# Recognizing a charged surface on guanosine-3',5'-bis(diphosphate) 3'-pyrophosphohydrolase

A surface of charged side chains and exposed backbone is well served by water, and a binder has to compensate for the water it displaces. The site on guanosine-3',5'-bis(diphosphate) 3'-pyrophosphohydrolase posed this problem, mixing acidic and basic residues with loops containing glycine and proline. All structures and binding effects described here were computed rather than measured.

Target sequence: MPYLSLAQVEAVARRAHAGQTDKAGRPYAEHLQAVAEGVRARGGDDEQIAAAWLHDAIEDGALPESWLAEAELPRRVKEIVLALTKRPGEDLQRYADRILAVPGARLVKEADLAHNADPGRLAVLDEAVRARLTAKYAHVRRLLGITPD

Starting minibinder, 88 residues: SEREEYDRKARELRRERLGDLPKLISPENAEAFEEFKRELARVLESGGSAKEIYALLDKLAAKAKGPDAKSVRMFYSKFRKEVDGDDQ

Predicted starting complex, target first:
């Protein structure tokens, strides 16, 4: 069986997250598209872009882990998605260490953090929520060795 | 104490969030959900540890037939993030 194309991966991700909204009430697929575009803008390859589309699917329960294990995708795509999937109760340092250990994962996480921390997206949130998220994203950037923007 | 009050509020929040789960379960999974509820009652009686509740939700998602499996997985993800204080 040939690998899923980027268009097919996008379609899978859109179906998996259908009906899900972000904190601002927008369709979740908008976040996934923005992260995929952010990966491309950072010089990421097609495998990293595919991982961007899928990066929350396991974590959010939108797709089961068995789907990823059986999917016709390159091993590197699967490894990046799994690296980006935070586990229940996992220490943030361990999560960051796993991302750093998987080639290509850090670039995808950087694009993810950039979209999460977009000032326009944060501005519609309650001030206390915005402050907590801003601090959290800065902390994760430090753990990954990403310079402040 | 402040610690005891914090722990009590955390247990209350868990119970409140778990109260949303029945709305996601279709009749075809009623037996699996009744088993889940019995096991949950025992866990809550003994303090309601988050880890034990996670294991029960994971078991329910694995047993559920049809679209409910996805609904339970997504419910579990949101529940875990609220309990762990882990937001995206």
């Amino acid at each position: 069986m040939p690998y899923l194309s980027l268009a097919q991966v996008e379609a899978v991700a859109r179906r998996a997250h259908a009906g899900q909204t972000d904190k601002a009430g927008r369709p979740y697929a908008e976040h996934l598209q923005a992260v995929a575009e952010g990966v491309r803008a950072r010089g990421g390859d097609d495998e990293q872009i595919a991982a961007a589309w899928l990066h929350d699917a396991i974590e959010d329960g939108a797709l089961p882990e068995s789907w990823l294990a059986e999917a016709e995708l390159p091993r590197r795509v699967k490894e990046i998605v799994l690296a980006l999937t935070k586990r229940p109760g996992e220490d943030l340092q361990r999560y960051a260490d796993r991302i750093l250990a998987v080639p290509g994962a850090r670039l995808v996480k950087e694009a993810d953090l950039a979209h999460n921390a977009d000032p326009g997206r944060l501005a519609v949130l309650d001030e206390a929520v915005r402050a907590r998220l801003t601090a959290k994203y800065a902390h994760v950037r430090r753990l990954l060795g990403i310079t402040p923007d | 104490s402040e610690r005891e009050e914090y722990d009590r509020k955390a247990r209350e929040l868990r119970r409140e969030r778990l109260g949303d789960l029945p709305k996601l379960i279709s009749p075809e999974n009623a037996e699996a959900f009744e088993e889940f509820k019995r096991e949950l009652a025992r866990v809550l009686e003994s303090g309601g540890s988050a880890k034990e509740i996670y294991a029960l939700l994971d078991k329910l998602a694995a047993k559920a037939k049809g679209p409910d499996a996805k609904s339970v997985r997504m419910f579990y993800s949101k529940f875990r993030k609220e309990v762990d204080g882990d937001d995206q």

The binder met the site mainly through its fourth helix, which hydrogen-bonded to the target's backbone and set Lys81 against target Glu59 and Asp60. An acidic tail reached target Lys86 and Lys136. Each candidate carried swaps chosen by a script and was compared with the parent, the best design at that point. All swaps refer to binder positions.

## p.Lys70Ile and p.Arg73Ile

In this candidate, the predicted interaction with the target was greatly weakened. Binder Lys70 had hydrogen-bonded to the backbone of target Ala16, while binder Arg73 had bonded to that of target Gly61 and rested against Gly61 and Pro64. With isoleucine at both fourth-helix positions, no reliable binding arrangement emerged. Short, branched hydrocarbons presumably could not replace long hydrogen-bond donors.

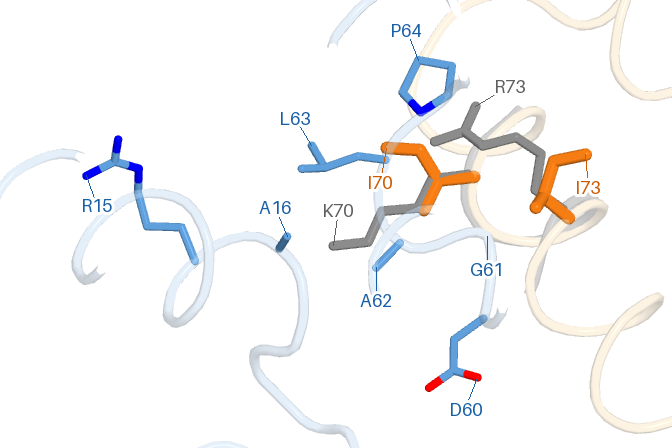
Swaps p.Lys70Ile and p.Arg73Ile overlaid on the parent's pose, with old side chains gray, new ones orange and target residues, including Ala16, Gly61 and Pro64, blue. Throughout, dashed lines are the polar contacts of just the one model drawn; the description keeps to bonds found in a majority of the models.

## p.Lys70Tyr and p.Asp84Gln

In simulations of the complex, this candidate was predicted to bind far less favorably than the parent. Binder Lys70 and Asp84 had tied opposite ends of the fourth helix to the target's backbone, at Ala16 and Gly89 respectively. The candidate could not be placed with confidence, perhaps because both attachments were disturbed together.

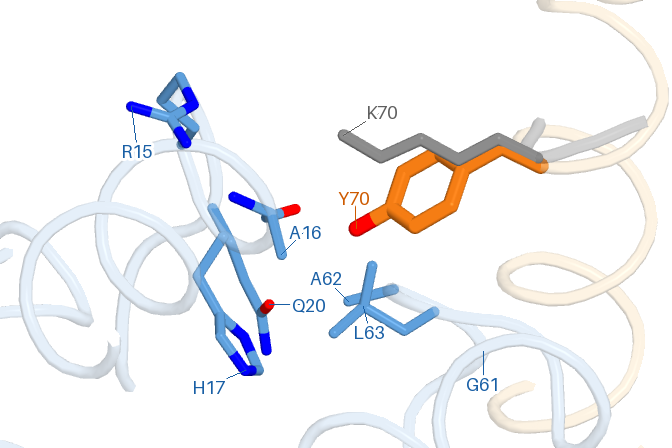
Swap p.Lys70Tyr overlaid on the parent's pose near target Ala16, Gln20 and Ala62.

## p.Leu60Phe and p.Gln88Asp

Predicted binding strength for this candidate was much lower than for the parent. Binder position 60, in the third helix, had no lasting target contact as either leucine or phenylalanine. At the binder's terminus, aspartate exchanged glutamine's hydrogen bond to target Glu59 for one to Tyr137. Phenylalanine may have strained the binder's own packing, but the contacts did not identify the costly swap.

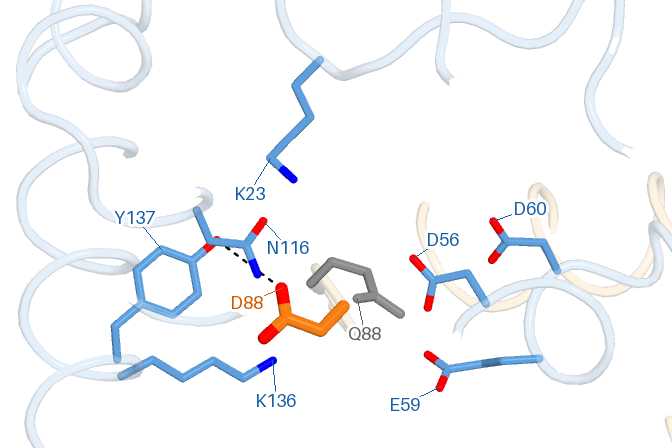
Swap p.Gln88Asp with target Glu59, Lys136 and Tyr137.

## p.Met74Ser and p.Asp87Glu

With these swaps, the modelled interaction was severely weakened. Binder Met74, in the fourth helix, had lain against target Gln20, Gly61 and Ala62. In the tail, Asp87 had touched target Leu133 and held Lys136 through both its charge and its backbone. No dependable pose remained. Since glutamate kept the charge, losing methionine's nonpolar bulk was a plausible cause, though it was not tested alone.

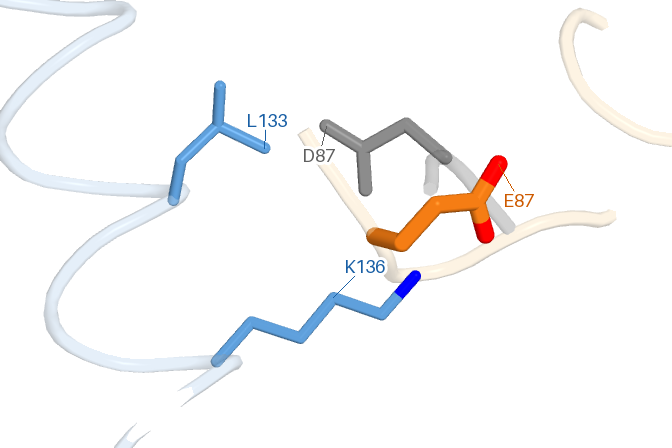
Swap p.Asp87Glu overlaid on the parent's pose beside target Leu133 and Lys136.

## p.Ser77Asn

The p.Ser77Asn candidate was computed to bind less favorably than the parent. Midway along the fourth helix, asparagine kept serine's hydrogen bond to the backbone of target Glu59 and its contact with Asp60. Farther away, binder Asp84 lost its bond to target Gly89, while the backbone of binder Asp86 gained one to target Lys136. The larger side chain may have nudged the helix.

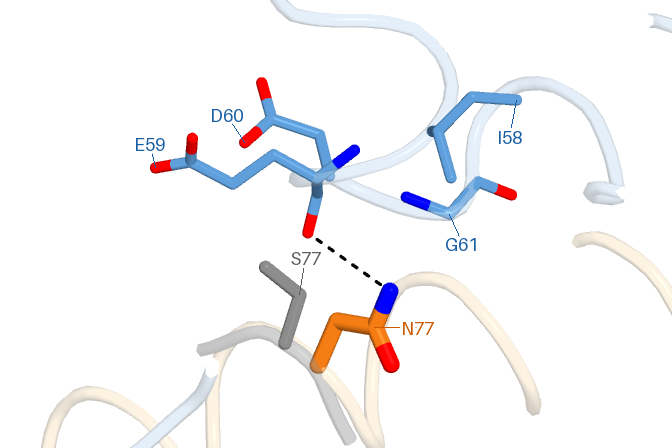
Swap p.Ser77Asn facing target Glu59, Asp60 and Gly61.

## p.Lys70Leu

Computed binding strength for p.Lys70Leu fell far below the parent's. Leucine could not supply lysine's hydrogen bond to the backbone of target Ala16, and the binder's placement became uncertain. Because leucine suits helices well, this lone swap suggested that lysine's charged, hydrogen-bonding tip was what mattered.

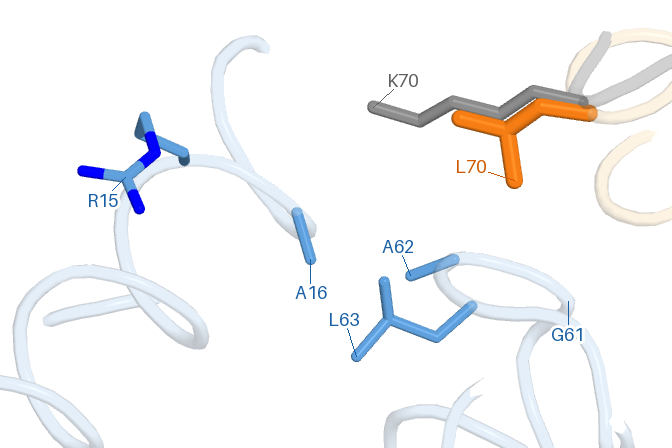
Swap p.Lys70Leu overlaid on the parent's pose near target Arg15, Ala16 and Ala62.

## p.Arg80Glu

In the p.Arg80Glu candidate, the predicted interaction was sharply weakened. Binder Arg80 had reached from the fourth helix to lie against target Pro88, whereas glutamate yielded no trustworthy pose. A shorter side chain probably covered the proline less well, and its negative charge may have been unwelcome near target Glu59.

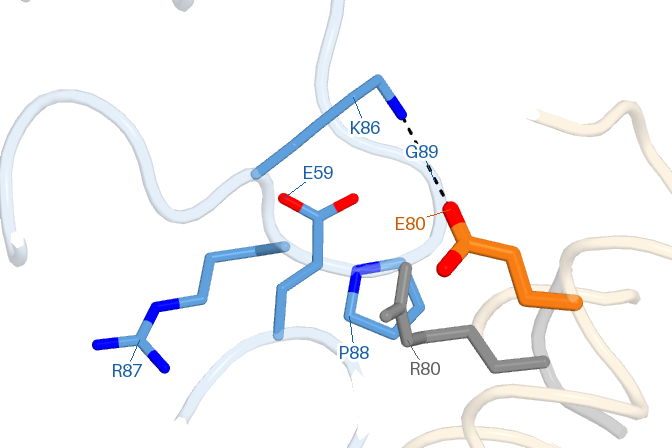
Swap p.Arg80Glu with target Glu59, Lys86 and Pro88.

## p.Ser77Tyr and p.Gln88Thr

Simulations predicted that this candidate would bind less favorably than the parent. Binder Tyr77 spread across target Glu59, Asp60 and Gly61 but lacked serine's bond to the target backbone, and binder Arg73 lost touch with target Pro64. The terminal threonine met target Lys86 in place of glutamine's bond to Glu59. As with asparagine, extra bulk at position 77 may have displaced the helix, although the second swap clouded that reading.

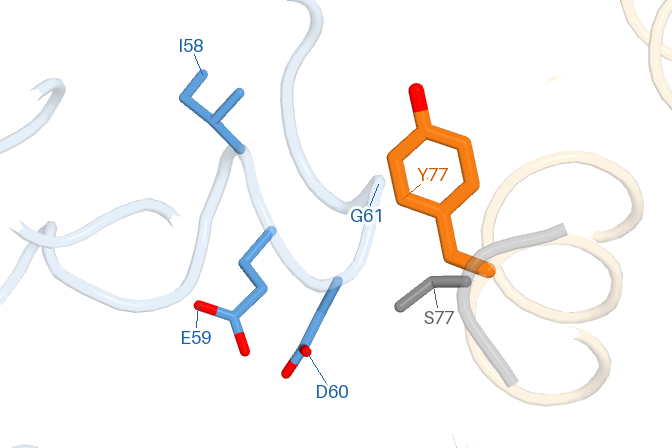
Swap p.Ser77Tyr beside target Glu59, Asp60 and Gly61.

## p.Asp84Asn and p.Asp86His

Binding for this candidate was expected to be weaker than for the parent. Binder Asp84 had hydrogen-bonded to the backbone of target Gly89, and binder Asp86 had formed salt bridges with target Lys86 and Lys136. Neither replacement held a steady contact, suggesting that this basic region preferred carboxylates where the helix gave way to the tail.

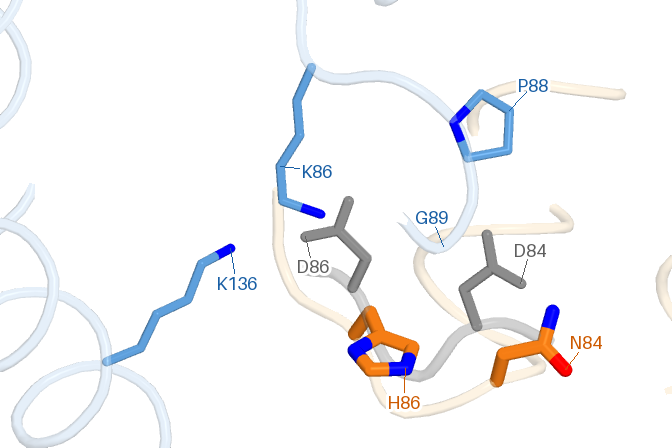
Swaps p.Asp84Asn and p.Asp86His with target Lys86, Gly89 and Lys136.

## p.Arg80Trp and p.Gln88Asp

In this candidate, the predicted interaction was greatly strengthened, and it became the parent. Where arginine had touched only target Pro88, binder Trp80 lay along target Lys86, Arg87 and Pro88. Binder Asp88 gave up glutamine's bond to target Glu59, paired with target Lys136 and bonded through its own backbone to target Lys23. Elsewhere, binder Tyr76 met target Pro88, the backbone of binder Asp86 bonded to target Lys136, and binder Asp87 formed a salt bridge with target Lys23.

A broad indole suits a proline ring and the hydrocarbon stems of basic residues, while an added acid suits nearby lysines. Neither swap could take sole credit, and p.Gln88Asp had earlier fared badly alongside p.Leu60Phe.

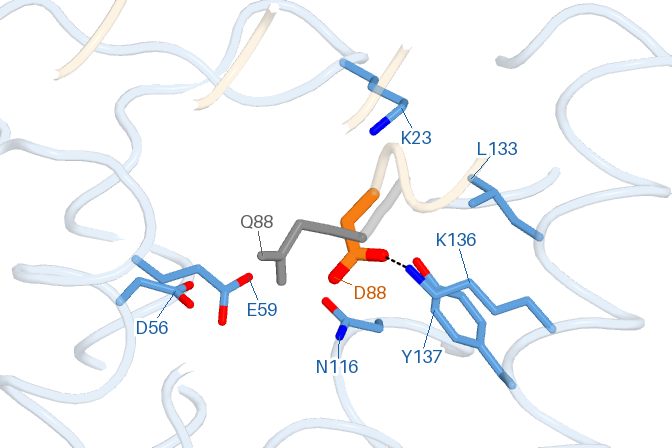
Swap p.Gln88Asp among target Lys23, Glu59 and Lys136.

## p.Glu34Arg

In simulations, p.Glu34Arg was predicted to bind more favorably than the parent, and it was carried forward with the preceding pair. Neither residue at this second-helix position contacted the target steadily, and the backbones of binder Asp86 and Asp87 lost bonds to target Lys136 and Arg132 respectively. The contacts did not explain the gain, which might have reflected overall charge or the binder's own fold.

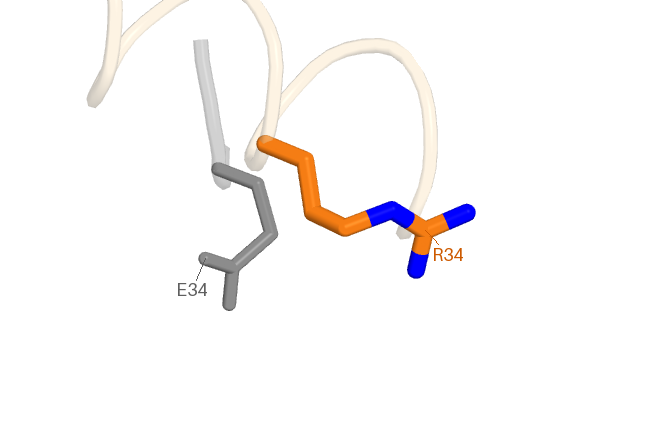
Swap p.Glu34Arg, with no target residue near enough to be drawn.

## p.Trp80Tyr and p.Asp87His

Modelled binding strength for this candidate was far lower than for the parent. Binder Tyr80 kept target Pro88 and bonded to the Gly89 backbone, but lost tryptophan's contacts with target Lys86 and Arg87. Binder Asp87 had by then been paired with target Arg132 and bonded through its backbone to target Lys23; histidine kept neither link. Binder Asp84 also released target Gly89, and binder Asp86 lost its salt bridge to target Lys136. Both the smaller ring and the missing charge could have contributed.

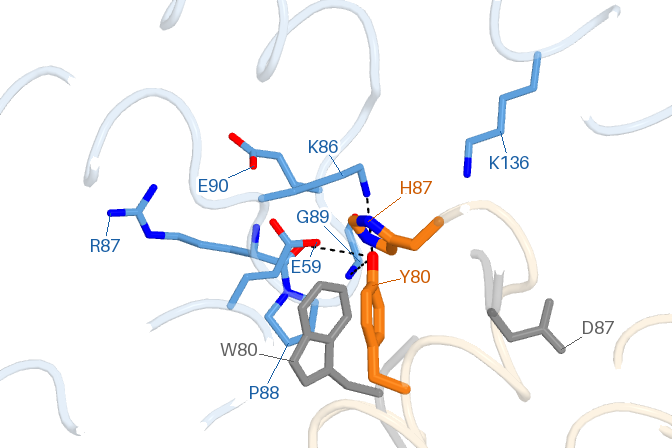
Swaps p.Trp80Tyr and p.Asp87His with target Lys86, Pro88, Gly89 and Lys136.

## p.Tyr76Lys

With p.Tyr76Lys, the predicted interaction was essentially preserved, and the parent was retained. Binder Tyr76, on the fourth helix, had only grazed target Pro88, and lysine found no lasting partner. That marginal contact apparently contributed little.

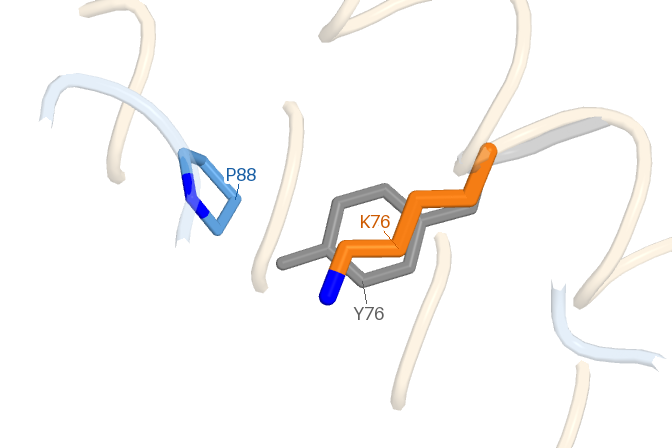
Swap p.Tyr76Lys near target Pro88.

## p.Val83Leu and p.Asp84Glu

From the modelled complex, this candidate was expected to bind less favorably than the parent. Binder position 83, late in the fourth helix, had no steady target contact before or after. Binder Glu84 kept the bond to target Gly89 and touched Pro88, but lost aspartate's salt bridge with target Lys86. New bonds from the tail's backbone to target Lys136 and Arg132 did not compensate. The longer acid may have misplaced its charge, though leucine could also have played a part.

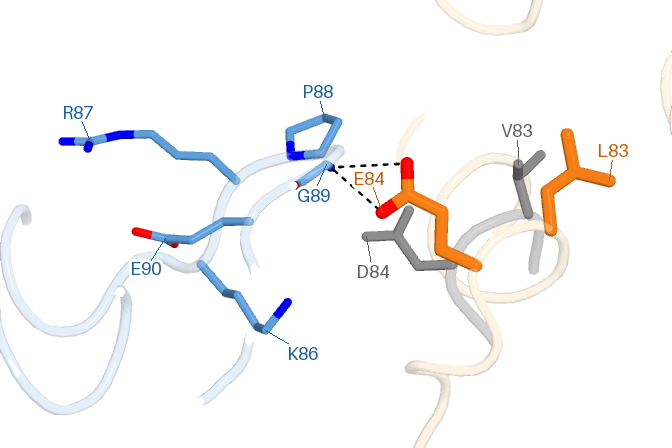
Swaps p.Val83Leu and p.Asp84Glu beside target Lys86, Pro88 and Gly89.

## p.Asp86Gln and p.Asp88Trp

Computed binding strength for this candidate was below the parent's. Binder Gln86 merely brushed the target where aspartate had paired with target Lys86 and Lys136. Binder Trp88 exchanged a salt bridge to target Lys136 for contacts with Asp22, Lys23, Asn116 and Tyr137, including a hydrogen bond to that tyrosine. Binder Asp87 also lost its pairing with target Arg132. Wider contact seemed a poor substitute for complementary charge.

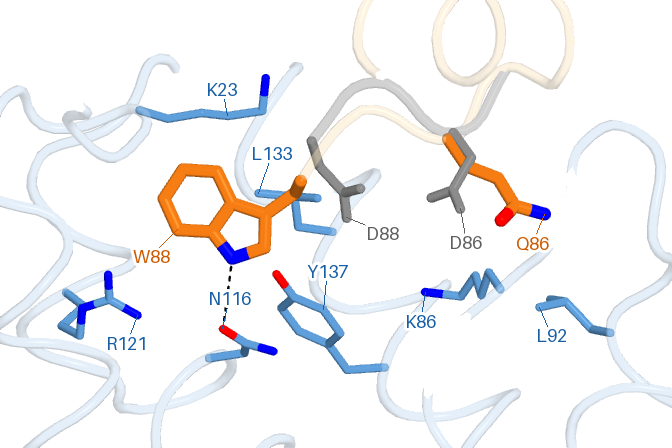
Swaps p.Asp86Gln and p.Asp88Trp among target Lys23, Lys86, Asn116 and Tyr137.

## p.Asp84Tyr and p.Asp86Tyr

Here the modelled interaction was greatly weakened. Binder Tyr84 lost aspartate's links to target Lys86 and Gly89, while binder Tyr86 only skimmed target Lys136, with the former salt bridges gone. As with asparagine and histidine earlier, removing these acids probably left the target's lysines without suitable partners.

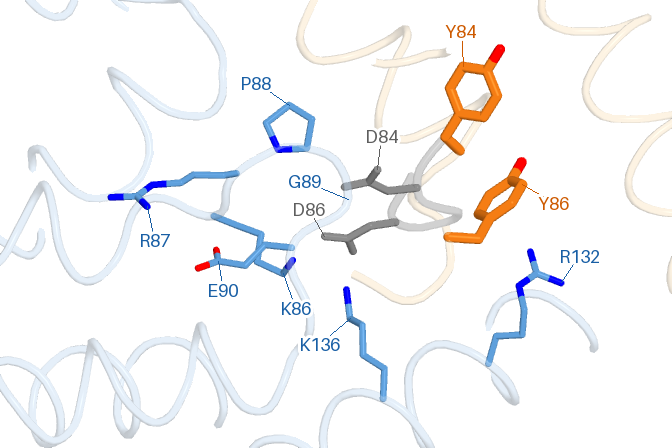
Swaps p.Asp84Tyr and p.Asp86Tyr with target Lys86, Gly89 and Lys136.

## p.Arg73Tyr

In simulations, p.Arg73Tyr was predicted to bind much less favorably than the parent. Binder Arg73 had bonded to the backbone of target Gly61 while lying against Gly61 and Pro64, and tyrosine left no convincing bound arrangement. Consistent with the isoleucine candidate, the position appeared to need arginine's flexible reach and hydrogen-bonding head.

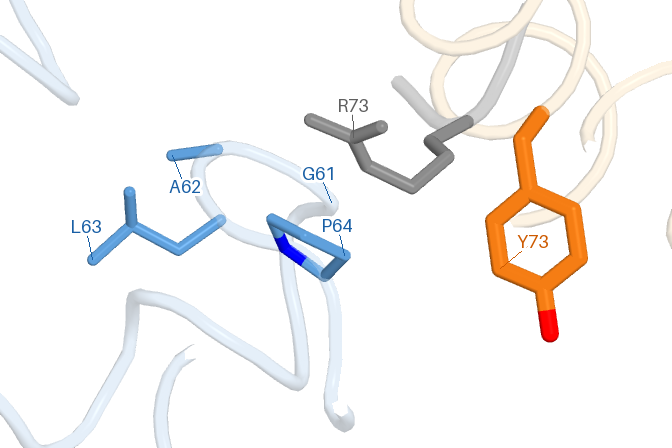
Swap p.Arg73Tyr overlaid on the parent's pose near target Gly61 and Pro64.

## The resulting design and the site's preferences

The best design combined p.Glu34Arg, p.Arg80Trp and p.Gln88Asp. It was predicted to bind far more favorably than the starting design, with a confidently modelled interface.

Final sequence: SEREEYDRKARELRRERLGDLPKLISPENAEAFREFKRELARVLESGGSAKEIYALLDKLAAKAKGPDAKSVRMFYSKFWKEVDGDDD

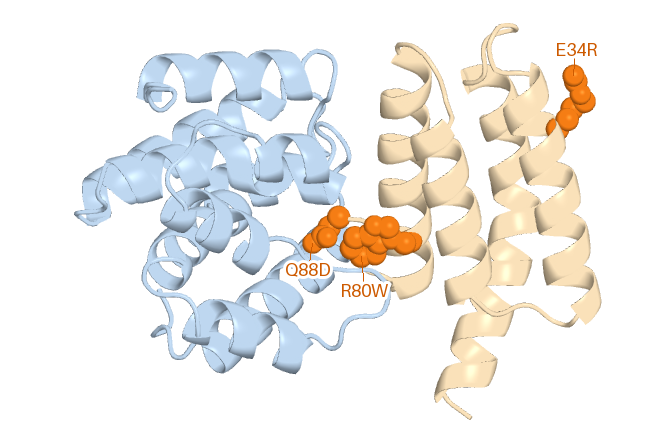
The whole final complex, with the target pale blue, the binder pale orange and the side chains from p.Glu34Arg, p.Arg80Trp and p.Gln88Asp as orange spheres.

The predictions favored a fourth helix that recognized the target's backbone. Binder Lys70 and Arg73 supplied long, basic donors for target Ala16 and Gly61, and a small serine at binder position 77 served target Glu59. Binder Met74 provided nonpolar cover, and Trp80 laid a broad ring along the target's Pro88 loop. Binder Tyr6 and Tyr54 also met that loop, and binder Lys81 paired with target Glu59 and Asp60, although these positions were never varied.

At the helix end and in the tail, the predictions favored aspartates at binder positions 84, 86, 87 and 88, facing target Lys86, Arg132 and Lys136, on evidence from paired swaps. Binder position 76 tolerated lysine, and arginine was preferred at 34 for reasons the contacts left open. The changes to avoid, by the same predictions, were hydrophobic or aromatic replacements at 70 and 73, extra bulk at 77, an acid at 80 and, less certainly, shrinking Met74 or Trp80, lengthening Asp84 or stripping charge from the tail.